# Side-chain replacements in a minibinder against a HEPN domain protein

The target was a bacterial HEPN domain-containing protein, possibly represented here by a single domain. Its site was a mostly helical surface with an adjoining loop, mixing hydrophobic and charged side chains. All structures and binding outcomes were computed rather than measured.

Target sequence: MSFDWSQYLNLAKELTDQPTTPANQEAKLRDAISRSYYAAFILARNYLRDQEGISIPKISDAHRYVWEQFKLNPHPQRQLIANNLKRLRAYRNQADYVDKFPGLAGATIIALDLSEEVISILSNL

Starting binder sequence: NEEELRKLDKILARLLREWKMLKKRLRRMAASKDSDKAEMKRVLARLVRVHDQIAEVFRRQYEVKQQ

The 67-residue binder presented two helices. In the first, W19 lay against target I109, I110 and D113, while K23 and R27 formed salt bridges with target D113 and E117. The second ran from M40, beside target P76, to F58, beside target G106. Each mutant was made from and compared with the parent, the best design up to that point.

## W to I at position 19 and H to V at position 51

On this prediction, the two replacements together would make binding far weaker. Binder W19 and H51 had both touched target I110, and smaller, branched side chains may have covered it poorly. The mutant could not be placed reliably, however, and neither replacement was tested alone. The parent was retained.

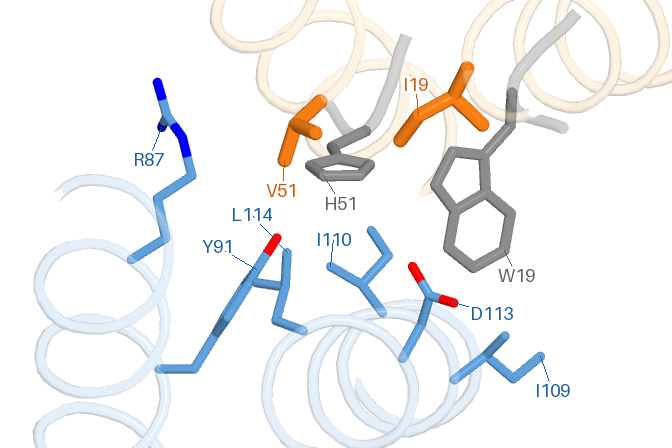
Binder W to I at position 19 and H to V at position 51, with old side chains gray, new ones orange, and target residues including I109, I110 and D113 blue. Here and below, any dashes link polar atoms that lie close in one sampled model; only those that persist from model to model count as bonds in the text.

## V to N at position 48

The mutant with N at position 48 was predicted to bind far better and became the parent. Valine had only rested against target R87. Asparagine kept that contact and added a hydrogen bond to target N83, while binder H51 gained contact with target L114. A small amide probably suited these polar neighbours better than a hydrocarbon did.

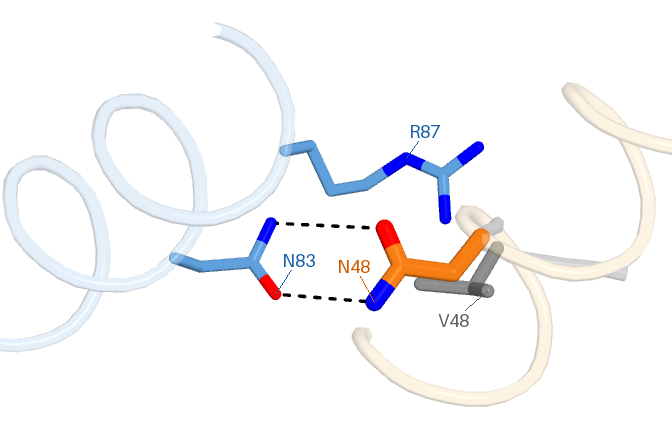
Binder V to N at position 48, with target N83 and R87.

## R to Y at position 27

For predicted binding, R to Y at position 27 was detrimental, and it was discarded. Tyrosine lay against target E117 without arginine's salt bridge. Binder K23 picked up a bridge to E117, and binder L44 lost contact with target L80. The cost may have come from accommodating a rigid ring, and need not have reflected the lost charge.

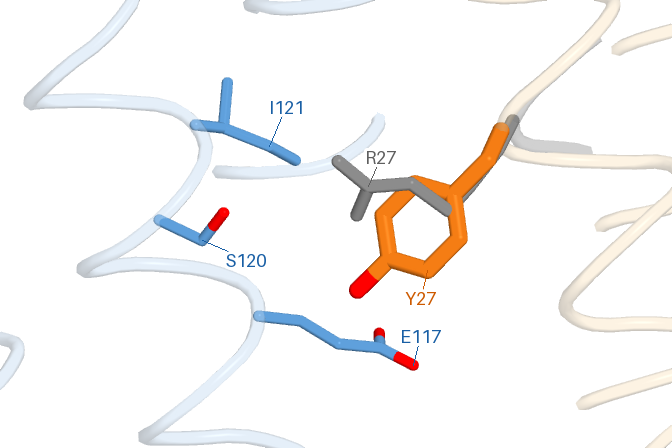
Binder R to Y at position 27, with target E117, S120 and I121.

## F to H at position 58

Carrying H at position 58, the binder formed a modelled interaction far weaker than that of the parent, which was retained. Phenylalanine had covered target A105, G106 and I109, whereas histidine reached only G106. This nonpolar patch, where glycine leaves the backbone accessible, seemed ill suited to a smaller, more polar ring.

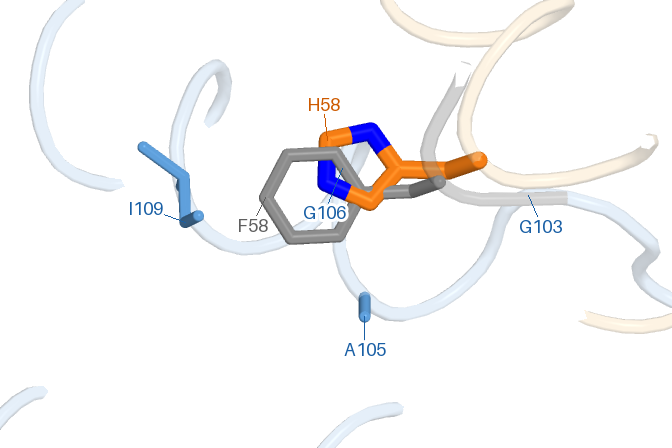
Binder F to H at position 58, with target A105, G106 and I109.

## H to M at position 51

As computed, H to M at position 51 would strengthen binding, and it was carried forward. Methionine preserved the contacts with target I110 and L114 and also reached target R87. Its flexible, nonpolar chain plausibly fitted between the two hydrophobic residues and the arginine's aliphatic stem. Binder N48 exchanged its packing against R87 for a backbone hydrogen bond, and binder R27 gained a hydrogen bond to target S120.

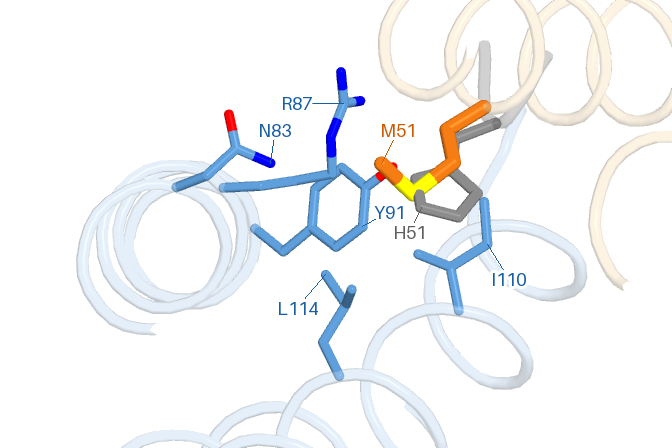
Binder H to M at position 51, with target R87, I110 and L114.

## M to F at position 40 and A to N at position 55

This double mutant was predicted to bind better and became the parent. Binder F40 added target Q79 to methionine's contacts with P76 and L80. Binder A55 had scarcely reached target G103, whereas N55 lay against target Y91 and hydrogen-bonded to it. Elsewhere, binder N48 gained a hydrogen bond to target R87 and F58 spread onto target P102 and A107, although the first helix lost some packing. Either replacement, or both, could have produced the gain.

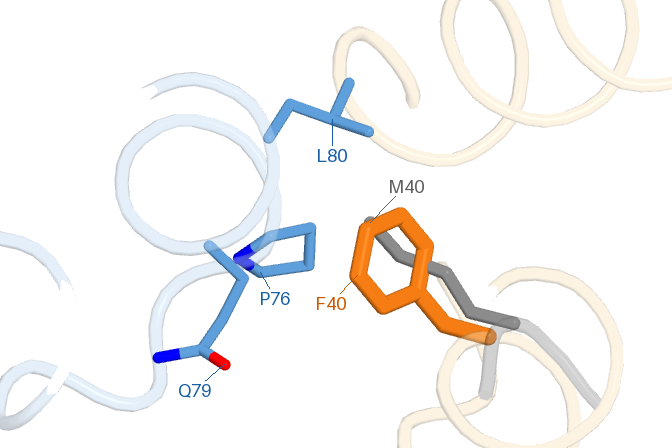
Binder M to F at position 40, with target P76, Q79 and L80.

## S to H at position 35

For modelled binding, S to H at position 35 was neutral, so serine stayed. From the loop between the binder's helices, histidine settled against target P76, which serine had only grazed. Extra contact at this edge of the site apparently added little.

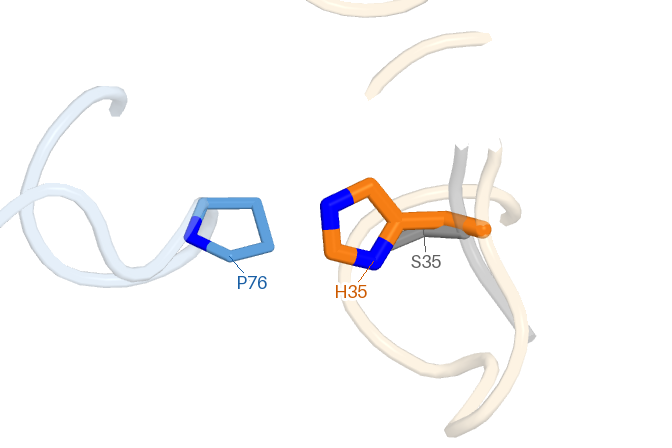
Binder S to H at position 35, with target P76.

## R to A at position 27

With A at position 27, the binder formed a predicted interaction that roughly matched that of the parent, which was kept. Alanine gave up the salt bridge to target E117, the hydrogen bond to S120 and the packing against I121, and merely brushed target L80. Binder R59 gained contact with target P102. Arginine's interactions thus seemed dispensable, perhaps because exposed polar pairs often barely repay the cost of displacing water.

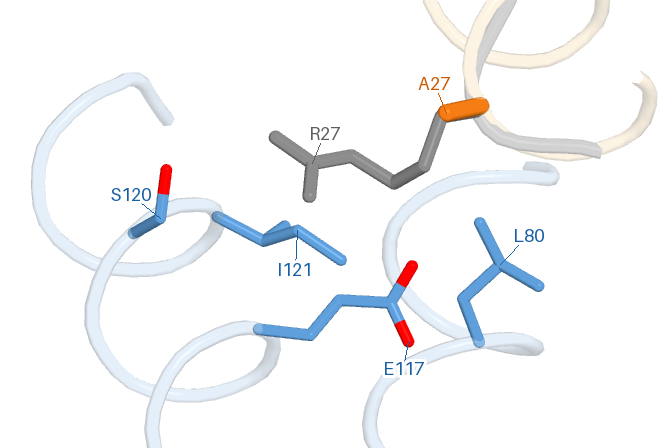
Binder R to A at position 27, with target L80, E117, S120 and I121.

## L to F at position 44 and Y to H at position 62

On this prediction, the pair would leave binding about the same, and neither was adopted. Binder F44 added target Q79 and L80 to leucine's contact with N83, but binder F40 lost Q79. Binder H62 kept target P102 and lost K100. The gains and losses may have cancelled, or each may have mattered little.

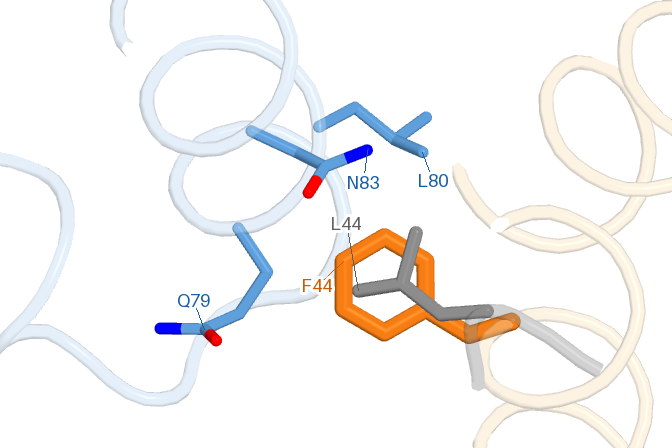
Binder L to F at position 44, with target Q79, L80 and N83.

## F to W at position 58

The mutant with W at position 58 showed no clear gain or loss in computed binding, so phenylalanine remained. Tryptophan covered target P102, G103, G106 and A107 as before but lost I110, and binder M51 lost target L114. The patch appeared to accept another large aromatic ring without rewarding its extra size.

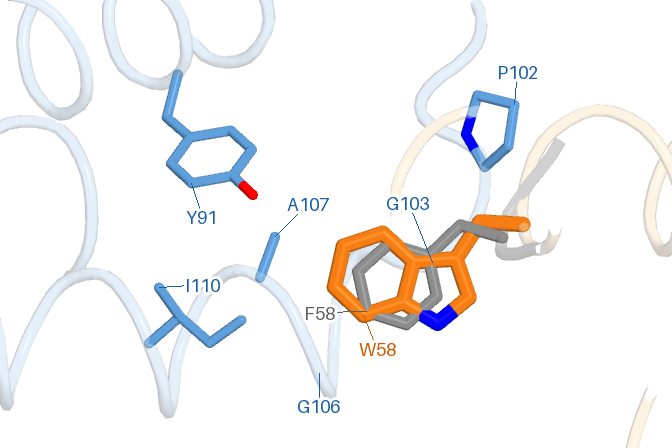
Binder F to W at position 58, with target P102, G103, G106, A107 and I110.

## W to Y at position 19 and F to M at position 58

For predicted binding, these replacements were highly detrimental and were dropped. Binder Y19 hydrogen-bonded to target D113 but lacked tryptophan's contact with I110. Binder M58 retained only target G106 from phenylalanine's broad footprint, and N48 lost a hydrogen bond to target R87. Reduced hydrophobic coverage was a likely cause, although the two contributions could not be separated.

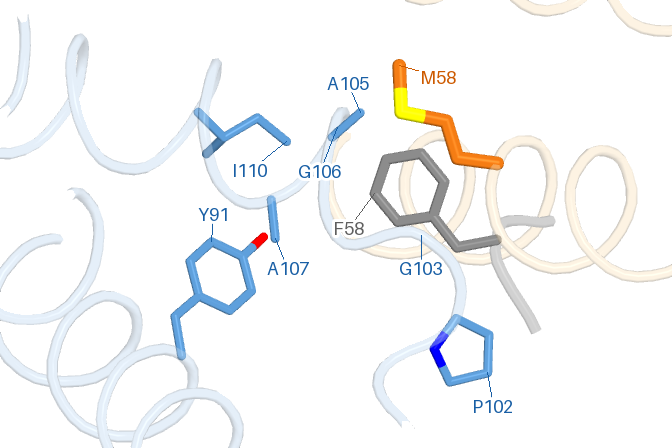
Binder F to M at position 58, with target P102, G106, A107 and I110.

## N to M at position 48

Carrying M at position 48, the binder was expected to interact more weakly than the parent, and asparagine was kept. The backbone hydrogen bond with target R87 survived, but the side-chain bonds to target N83 and R87 disappeared. As with valine, a nonpolar side chain seemed unable to satisfy these partners.

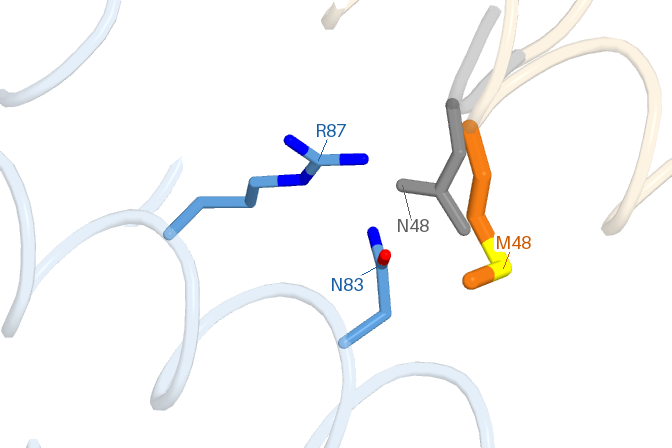
Binder N to M at position 48, with target N83 and R87.

## N to Y at position 48

As modelled, N to Y at position 48 would make binding far weaker, and it was set aside. Tyrosine lay against target N83 and R87 and bonded to the backbone of N83, in place of asparagine's hydrogen bonds. Farther along the helix, binder F58 lost target P102 and A107. The bulky ring may have disturbed the seating of the helix, suggesting that size mattered here as well as polarity.

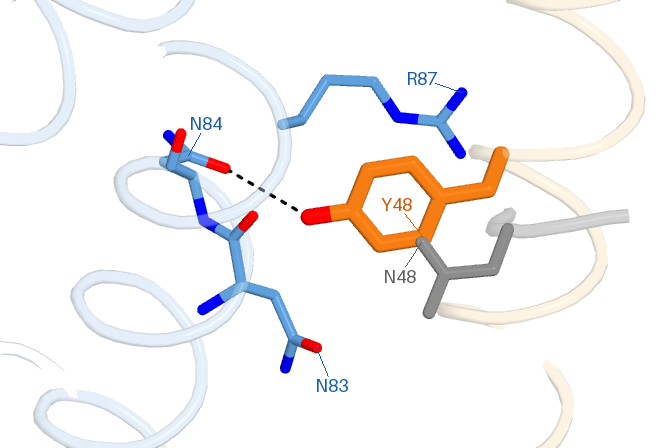
Binder N to Y at position 48, with target N83, N84 and R87.

## M to R at position 51 and F to R at position 58

The double arginine mutant was predicted to bind far worse and was dropped. The binder shifted position, leaving R51 only grazing target Q25 and R58 grazing target Q18 and P19. Both positions lost their former partners, and binder W19 left target I110. Charged groups were probably hard to bury on these largely nonpolar surfaces, particularly beside target R87, but neither replacement could be blamed alone.

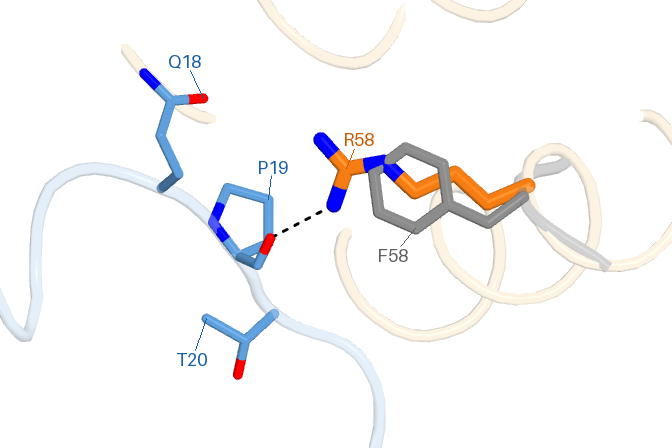
Binder F to R at position 58, with the old binder laid onto the new pose beside target Q18, P19 and T20.

## R to N at position 27 and F to S at position 40

For computed binding, this pair was strongly detrimental, and the parent stood. Binder N27 replaced arginine's contacts with a hydrogen bond to target E117, while S40 kept target P76 but lost Q79 and L80. Binder N48 and F58 also lost contacts. Since alanine had been tolerated at position 27, reduced packing at position 40 was a plausible cause, though it was not isolated.

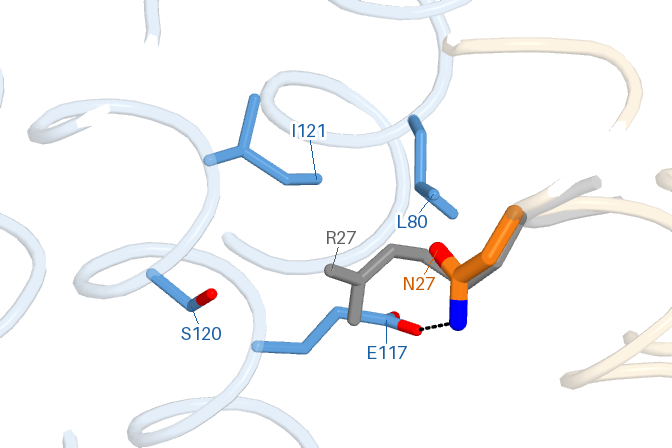
Binder R to N at position 27, with target E117, S120 and I121.

## F to Y at position 40 and I to M at position 54

Carrying both replacements, the binder formed a predicted interaction far weaker than that of the parent, and neither was kept. Binder Y40 hydrogen-bonded to the backbone of target P76 but left Q79 and L80. Binder M54 pressed against target I110, which isoleucine had hardly reached, while F58 lost target P102 and A107. Either new contact may have formed at the expense of better packing.

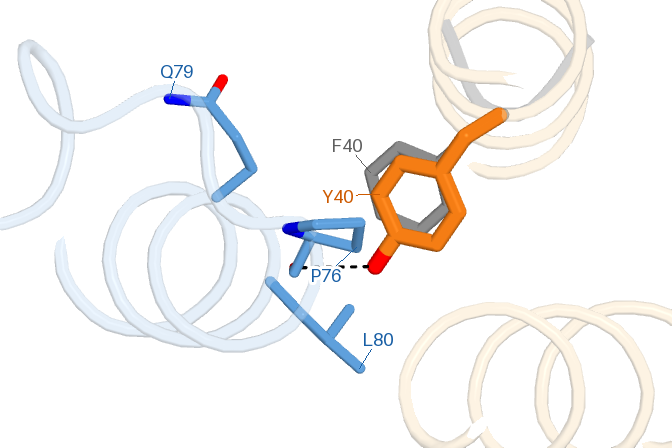
Binder F to Y at position 40, with target P76, Q79 and L80.

## The final design and the preferences of the site

The best design combined M to F at position 40, V to N at position 48, H to M at position 51 and A to N at position 55. Its interface was modelled with confidence, and it was predicted to bind far better than the starting binder.

Final binder sequence: NEEELRKLDKILARLLREWKMLKKRLRRMAASKDSDKAEFKRVLARLNRVMDQINEVFRRQYEVKQQ

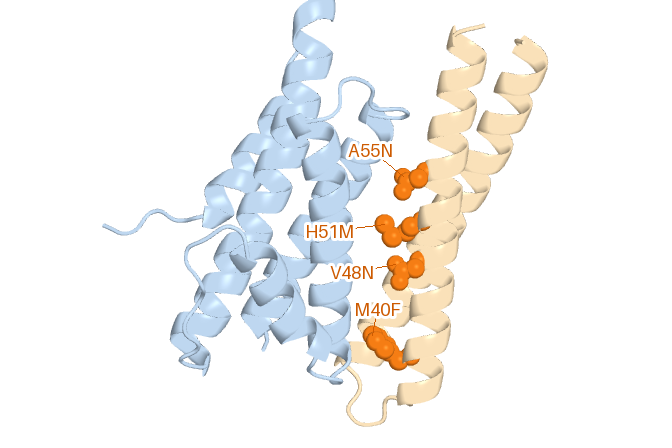
The final complex, with the target pale blue, the binder pale orange and side chains differing from the start as orange spheres.

The predictions favored an interface carried largely by the binder's second helix. Single replacements supported a small amide at position 48 for target N83 and R87, a flexible hydrophobic residue at position 51 near target L114, and a large aromatic ring at position 58 over target P102 to A107. Paired replacements suggested, less directly, phenylalanine at position 40 against target P76, Q79 and L80, asparagine at position 55 for target Y91, and tryptophan at position 19 over target I110.

The predictions disfavored nonpolar or bulky residues at position 48, histidine at position 58, arginines at positions 51 and 58 together, and tyrosine at position 27, although the salt bridge there was dispensable. Overall, they favored keeping the target's nonpolar patches well covered, with compact hydrogen-bonding side chains facing the polar residues between them.